# A nanobody against an alphaproteobacterial tail protein

The site on this tail protein from Alphaproteobacteria poses a problem of mixed chemistry. Loops rich in prolines and hydrophobic side chains lie beside strands bearing aromatic, polar and charged groups. A binder has to cover greasy surface without stranding the polar atoms around it.

Target sequence, possibly a single domain of the protein: MITPGRLDLTVQRWSPFDYTIQLPVGIDFTGATAAMQARLYRDAPGEPILSLVNASSAGQGLSFTTETTDDIATSFLRIRINETTAEAILLNAGKAGADVVLAYDIHITGGGFAKTRWYEGALIVRAGATQ

Starting nanobody (VHH): QVQLQESGGGLVQPGGSLRLSCAASGRTSPDYQTSWFRQAPGKEREFVAVASNEGNLLFYADSVQGRFTVSRDDAKNTVYLQMNSLKPEDTAVYYCAITQYYPGGKPKIYWGQGTQVTVSS

Here is the predicted structure of the unmutated complex.
């Protein structure tokens, strides 16, 4: 049984976002698939405000790498959001200059698990001055 | 350097309980992940449980699910493994480990010396 990690993420508008999660040691997530969506609130209907799926490590989306140390696999999940995507988030949803707070989670299929929620939290989108 | 000290092992009857402790020294902040492994004689080292520092993710091996609980005391830099409803097949040397992530490098695993748990009538 897994208790999803509560992880708040902050995206700075007008710049790219790049964050790497160390996944639980001892589980090899090589070849896993993943999806991350952010919405105004949990279970909000309609299109997600942000939707990421597997991509190359250089592209926007979710990518996995795995290292082995002492015969123990450790996998990493990299989350990349391009600055153009961050710029587009919720231009009309918040007060001018205010942060916007979204609900997100990450589902992973792999490592011996069916689709499972591994992480959840707030995705905080911060306004900026330099564009 | 991280140094780990396990304690709390011993001899217990089937159905009994033990609490293992893993105290880290040489550090002032929580690590990325603290995990428990075990190794019985003649067997491969087996994953038991992990507490991820990021988001307080908890994960248990199927063989211990519902019987073992991991908890953390960050003020003491200590992780605990509460073991309940112990079975003879839980007999092993129990190791704690800390896995640190370093961008651009490989993960580093620091191992404790191990503590013996024996479940026998």
């Amino acid at each position: 049984m897994i208790t999803p990690g509560r992880l708040d993420l902050t995206v700075q508008r007008w710049s790219p976002f790049d964050y790497t999660i160390q996944l639980p040691v001892g589980i090899d997530f090589t070849g896993a698939t993943a999806a991350m969506q952010a919405r105004l609130y949990r279970d909000a209907p309609g299109e997600p405000i942000l939707s990421l799926v597997n991509a190359s490590s250089a592209g926007q989306g979710l990518s996995f790498t795995t290292e082995t140390t002492d015969d123990i696999a450790t996998s990493f999940l990299r989350i990349r959001i391009n600055e153009t995507t961050a710029e587009a988030i919720l231009l009309n949803a918040g007060k001018a200059g205010a942060d916007v707070v979204l609900a997100y989670d990450i589902h992973i299929t792999g490592g011996g698990f069916a689709k499972t929620r591994w992480y959840e939290g707030a995705l905080i989108v911060r306004a900026g001055a330099t564009q | 350097q991280v140094q780990l000290q396990e304690s709390g092992g011993g001899l217990v009857q089937p159905g009994g309980s033990l609490r293992l402790s893993c105290a880290a020294s040489g550090r002032t902040s929580p690590d990325y992940q603290t995990s428990w492994f075990r190794q019985a004689p003649g067997k491969e080292r087996e994953f038991v449980a992990v507490a991820s520092n990021e988001g307080n993710l908890l994960f248990y091996a199927d063989s211990v699910q519902g019987r073992f609980t991991v908890s953390r005391d960050d003020a003491k830099n200590t992780v605990y493994l509460q073991m309940n409803s112990l079975k003879p097949e839980d007999t092993a040397v129990y190791y704690c480990a800390i896995t640190q992530y370093y961008p651009g490098g490989k993960p580093k695993i620091y191992w404790g010396q191990g503590t013996q748990v024996t479940v026998s009538s």

Every structure here is a computed model, and every binding outcome is a prediction from such models, not a measurement. Residues are numbered sequentially along each chain, not by an antibody scheme. Mutations are always in the binder, and each trial is made on the reference, the best design so far.

## CDR2 and its surroundings

Trial 1 makes S52Q+G55A+Y101Q in the starting design. In CDR2, S52 only grazes target Y119, and G55 forms a backbone-to-backbone hydrogen bond with target R6. In CDR3, Y101 rests on target F76.

This variant is predicted to bind much more strongly and becomes the reference. Q52 hydrogen-bonds to the target's Q22 backbone and to Y119, against which it also packs. A55 keeps the backbone bond and adds contact with target G5 and Y119, while Q101 still meets target F76. Binder L58 and Q65 lose their hold on the target's N-terminus. Longer reach at 52 and an added methyl at 55 plausibly fill space around target Y119, though no single mutation can be credited.

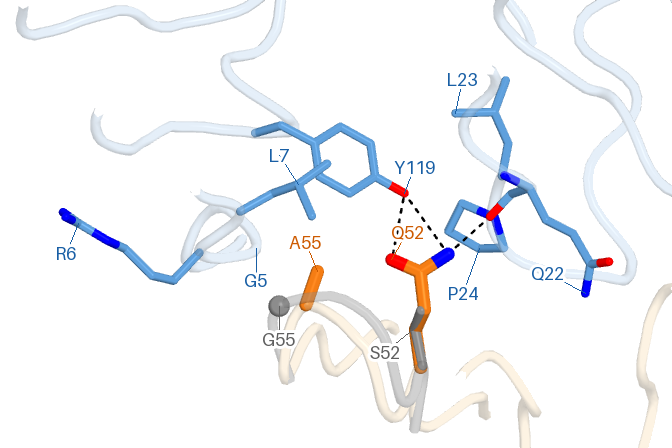
G55A and S52Q near target G5, R6, Q22 and Y119, with old side chains gray, new ones orange and target residues blue. Dashes in these pictures mark polar contacts in a single prediction; only those that persist from model to model count as bonds in the text.

Trial 2 is D31F+L57I+F59S. D31, in CDR1, brushes target Q22. L57 packs against target G5, W118 and Y119, and F59 against target I2, I27, F113 and W118.

In the model, the combination seems highly unfavorable to binding, and the reference stays. No reliable placement emerges, so new contacts cannot be read. Serine probably leaves a hydrophobic patch uncovered, but the other two mutations may contribute.

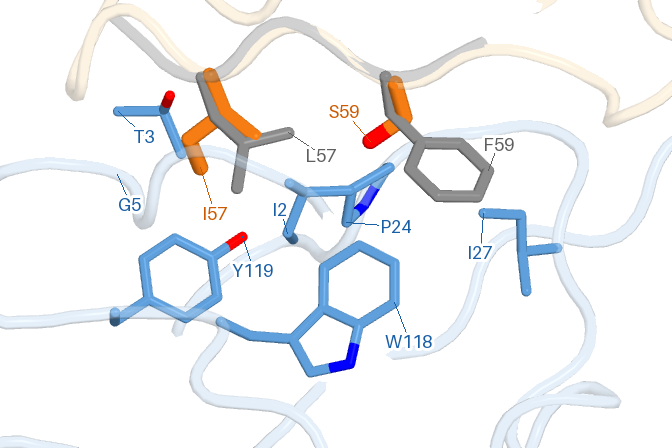
L57I and F59S, laid onto the earlier design's pose, near target I2, I27, W118 and Y119.

Trial 3 tests S35Y+V50P+A55G. S35, in CDR1, has only marginal contact with target V25, and V50 lies against target P24. A55 touches target G5 and Y119 and bonds to the R6 backbone.

The prediction is severely impaired binding, with no trustworthy pose, so the mutations are dropped. Glycine at 55 was compatible with the starting complex, which points suspicion at the other two. Tyrosine may crowd the interface, and proline may disrupt the binder's strand.

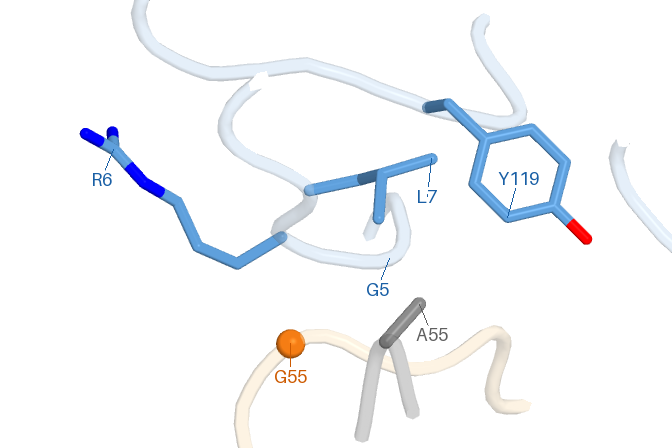
A55G, laid onto the earlier design's pose, beside target G5, R6, L7 and Y119.

Trial 4 pairs F59M+T99V. F59 covers target I2, I27, F113 and W118, while T99, in CDR3, sits against target V25.

For this binder, predicted association is strongly disfavored relative to the reference, which is kept. The model cannot settle on a complex. Flexible methionine may fit the patch poorly, or the hydroxyl at 99 may matter, and this trial cannot separate the two.

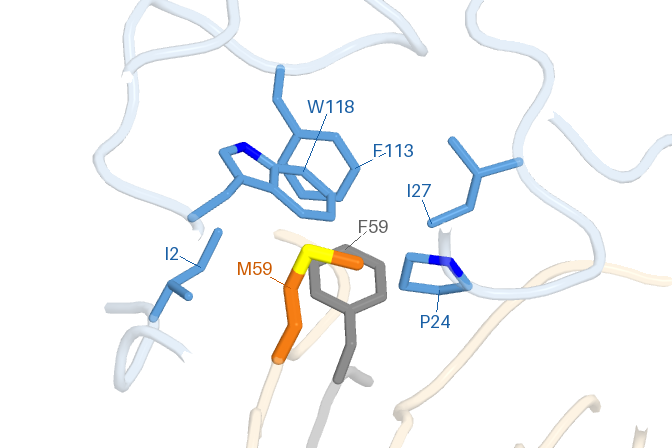
F59M with target I2, P24, I27, F113 and W118.

Trial 5 is F59I+Q100W. F59 starts from the same hydrophobic patch, and Q100, in CDR3, skims target Q22.

The model expects binding to rise, and this variant becomes the reference. I59 packs on target I2, P24, I27 and W118, while W100 remains at the fringe of target Q22. Framework F37 gains contact with target V25 and G26, and F47 with target G26, although binder E54 loses its hydrogen bond to target Y19. An aromatic ring at 59 is evidently dispensable. The compact isoleucine may let the framework settle closer, but an indirect effect of W100 is also possible.

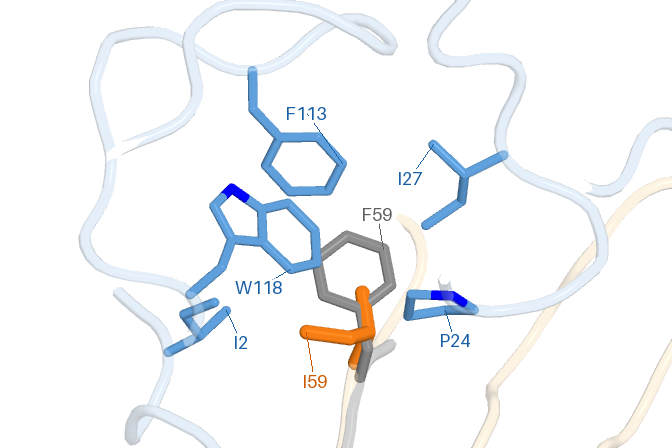
F59I among target I2, P24, I27, F113 and W118.

## CDR3 and the target strands

Trial 6 combines Q52V+I109M. Q52 hydrogen-bonds to the target's Q22 backbone and to Y119. I109, in CDR3, leans on target T69 and I72.

The variant's modelled binding is about as strong as that of the reference, which stays. V52 gives up both hydrogen bonds and packs on target P24, and M109 keeps the same partners as isoleucine. Hydrophobic contact may offset the lost bonds, which suggests that glutamine is not essential at 52.

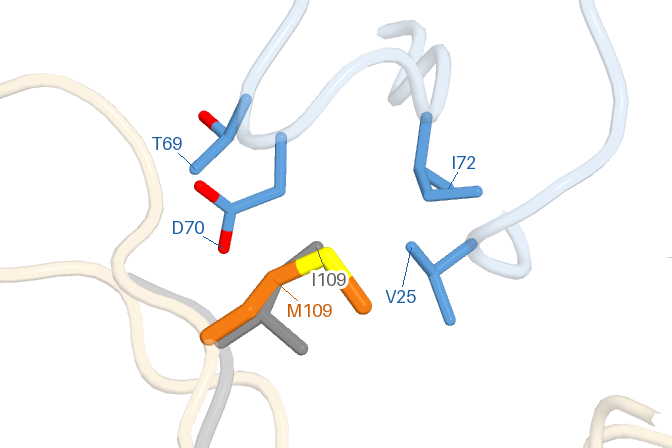
I109M near target V25, T69, D70 and I72.

Trial 7 makes G104R+P107A, both in CDR3. G104 has no lasting contact with the target. P107 packs on target E67, T74 and F76, and its backbone hydrogen-bonds to target T69.

The pair appears favorable to predicted binding, and the variant becomes the reference. R104 forms a salt bridge with target D18 and lies against T20, despite the like charge of target R78 nearby. A107 loses the proline's packing, and its backbone now bonds to target E67. Binder T99 also gains a hydrogen bond to target Q22. The new charge pair is a plausible source of the gain, as is the backbone NH that alanine offers and proline lacks.

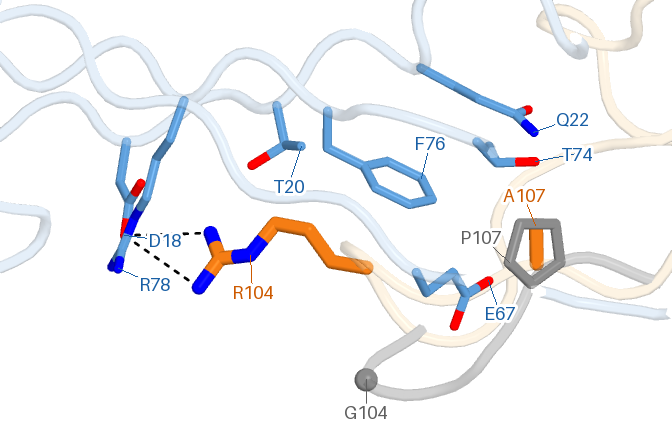
P107A and G104R near target D18, T20, E67, F76 and R78.

Trial 8 is E54L+T99S+K106R. E54, in CDR2, touches target L7. T99 bonds to target Q22 and packs on V25, while K106 lies at the edge of target E67 and F76.

The model reports essentially unaltered binding, so the reference stands. L54 still touches target L7, S99 keeps the hydrogen bond but loses target V25, and R106 forms a salt bridge with target E67. Binder V50, Q52 and A55 each shed some packing, so gains and losses may cancel.

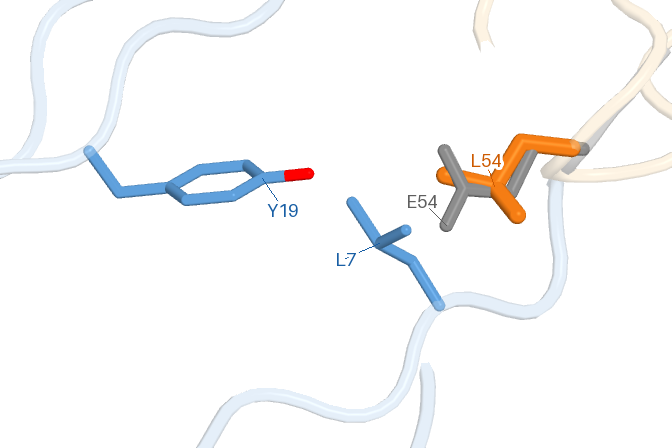
E54L beside target L7 and Y19.

Trial 9 takes T99S+K106R alone, again replacing the threonine at target Q22 and V25 and the lysine near target E67 and F76.

Predicted association is on par with the reference, which is retained. S99 again holds target Q22, but R106 forms no salt bridge this time. The methyl of T99 looks dispensable, and comparison with trial 8 suggests that E54L makes little difference.

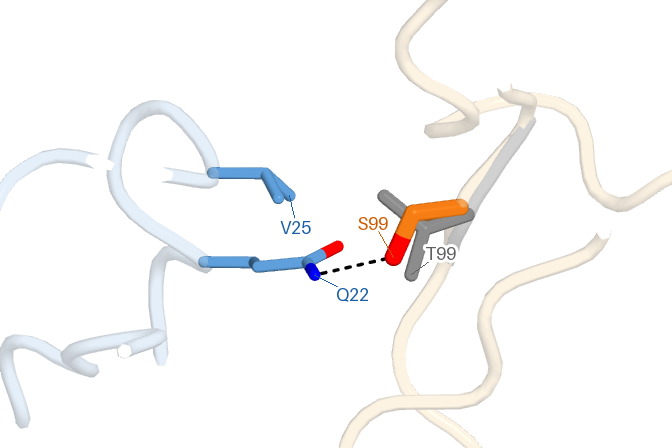
T99S with target Q22 and V25.

Trial 10 is T99S+K106R+I109T. Besides the same two changes near target Q22 and E67, it replaces the isoleucine resting on target T69 and I72.

Binding is expected to hold, and the reference is unchanged. S99 keeps its hydrogen bond, R106 pairs with target E67, and T109 makes no persistent contact. The salt bridge comes and goes across these variants without changing the outcome, perhaps because water competes for it. Packing at 109 also appears to add little.

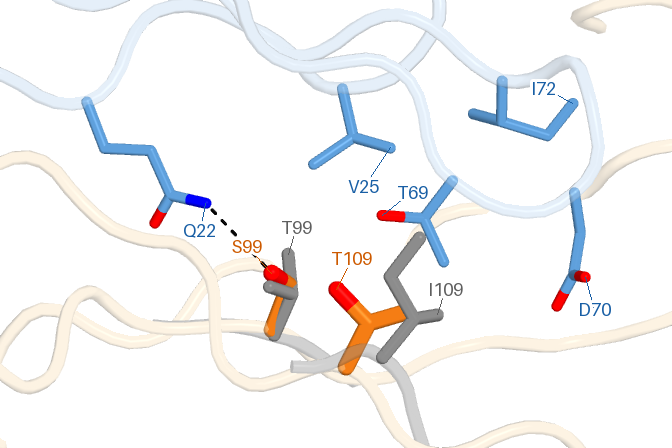
T99S and I109T near target Q22, V25, T69 and I72.

## CDR1 and neighboring contacts

Trial 11 tests Q33W+L57K. Q33, in CDR1, hydrogen-bonds to the backbone of target Q22, L23 and V25 and packs on P24. L57 nestles among target P4, G5, P24, W118 and Y119.

Predicted binding is much weaker than in the reference, which stays. W33 packs along the same target stretch but keeps only the bond to Q22. K57 bonds to the backbone of target T3 and W118 while losing contact with P4 and P24. An indole cannot both donate and accept hydrogen bonds as an amide does, and lysine brings charge to a hydrophobic site. Either could explain the loss.

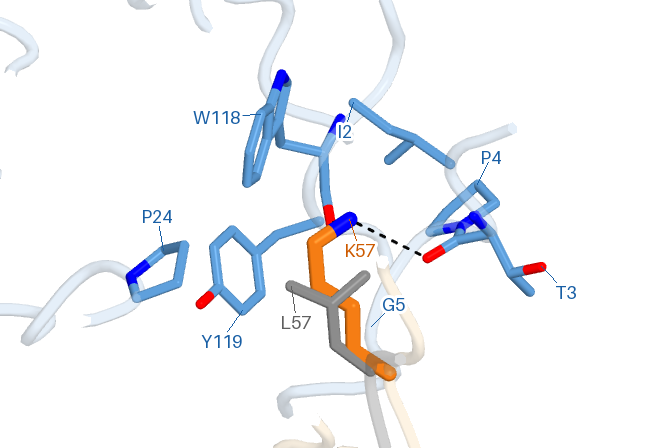
L57K near target T3, G5, W118 and Y119.

Trial 12 is Q33D+A107T. Q33 holds the target backbone at Q22, L23 and V25, and the backbone of A107 bonds to target E67.

These mutations seem very unfavorable to modelled binding and are not kept. T107 preserves its backbone bond and adds a side-chain bond to target E67, but D33 hardly reaches target Q22. Aspartate is shorter than glutamine and cannot donate to backbone carbonyls, so the lost network at 33 is the likelier cause.

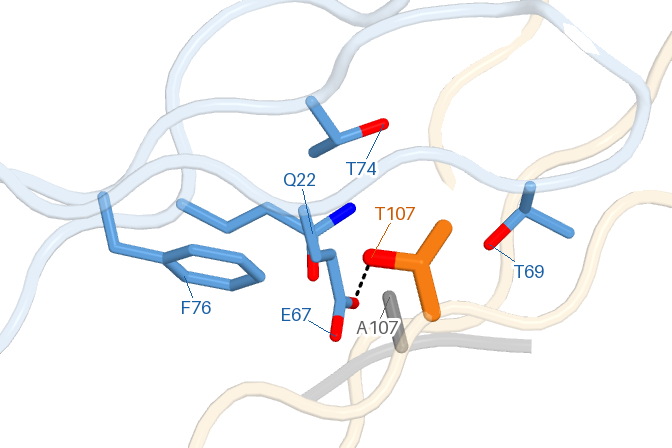
A107T near target E67, T69, T74 and F76.

Trial 13 makes Q101L+K106Y in CDR3. Q101 hydrogen-bonds to the target's T20 backbone, bonds to target Q22 through its own backbone, and packs on target T20, Q22 and F76. K106 grazes target E67 and F76.

The model predicts impaired binding, and the reference remains. L101 retains only packing on target Q22, Y106 stays peripheral, and binder R104 loses its salt bridge with target D18. The amide at 101 may help hold CDR3 against this strand, although tyrosine at 106 could also disturb the loop.

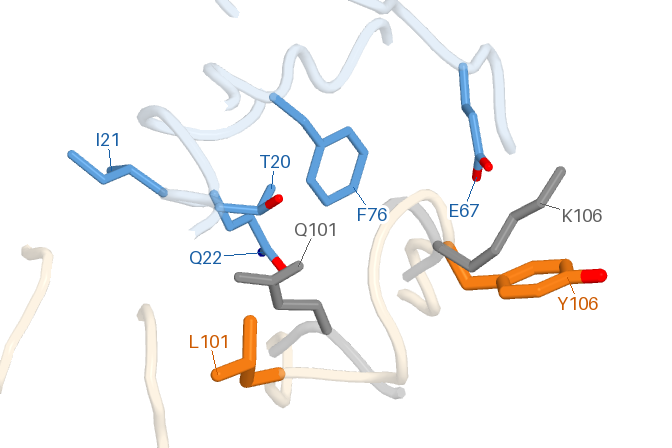
Q101L and K106Y near target T20, Q22, E67 and F76.

Trial 14 pairs Q33L+W100L. Q33 bonds along the target backbone around P24, while W100 has only slight contact with target Q22.

Predicted association is heavily disfavored relative to the reference, which is kept. No dependable pose is found. Leucine cannot make the side-chain hydrogen bonds of Q33, which fits the other losses at this position, though W100L may share the responsibility.

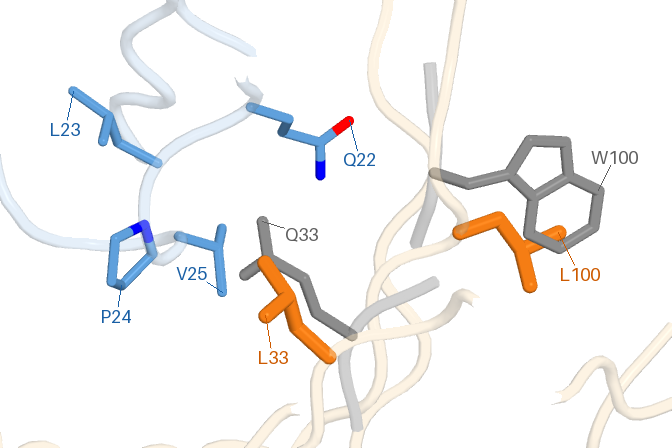
Q33L and W100L near target Q22, L23, P24 and V25.

Trial 15 is S29P+I109T. S29, in CDR1, makes no regular contact with the target, and I109 packs on target T69 and I72.

The model expects binding to hold, and the reference stays. Neither P29 nor T109 engages the target steadily, and framework W111 loses its hydrogen bond to target D70. As in trial 10, this edge of the interface seems forgiving.

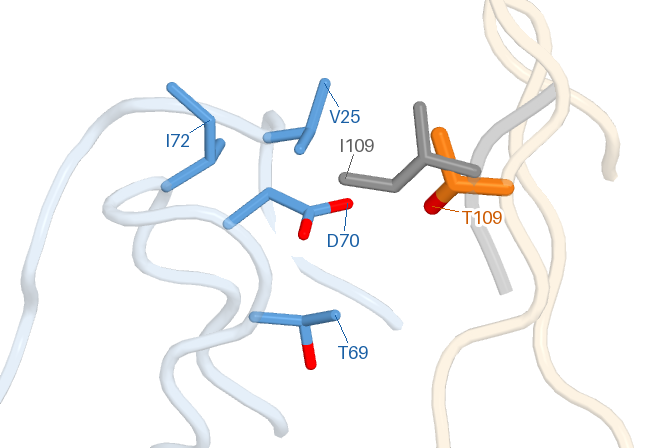
I109T near target V25, T69, D70 and I72.

## What the target asks of a binder

The best design overall comes from trial 7 and carries S52Q+G55A+F59I+Q100W+Y101Q+G104R+P107A. It is predicted to bind far better than the start, with a confidently modelled interface.

Final sequence: QVQLQESGGGLVQPGGSLRLSCAASGRTSPDYQTSWFRQAPGKEREFVAVAQNEANLLIYADSVQGRFTVSRDDAKNTVYLQMNSLKPEDTAVYYCAITWQYPRGKAKIYWGQGTQVTVSS

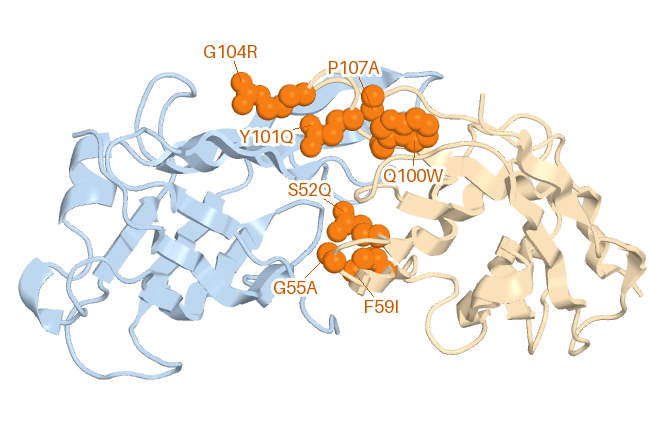
The whole final complex, with the target pale blue, the binder pale orange and side chains that differ from the start as orange spheres.

The predictions favor amides that reach the target's exposed backbone. Glutamine at binder position 33 bonds along target Q22 to V25, and every variant replacing it fares far worse, though each carries a second mutation. Glutamine at 101 plays a similar part at target T20.

They also favor hydrophobic cover around target I2, P24, W118 and Y119, supplied by binder A55, L57 and I59, with framework F37 and F47 against target G26 and its neighbors. In CDR3, the preferred arrangement has arginine at 104 facing target D18, alanine at 107 bonding through its backbone to target E67, and a small hydroxyl side chain at 99 for target Q22. Binder positions 29, 52, 54 and 109 tolerate the alternatives tried in the final or a closely related background, as does 106 with arginine.

The predictions argue against removing the amides at 33 and 101, putting charged or small polar residues at 57 and 59, and combining a bulky residue at 35 with proline at 50. An extra salt bridge or hydrogen bond to target E67 is no assurance of better predicted binding.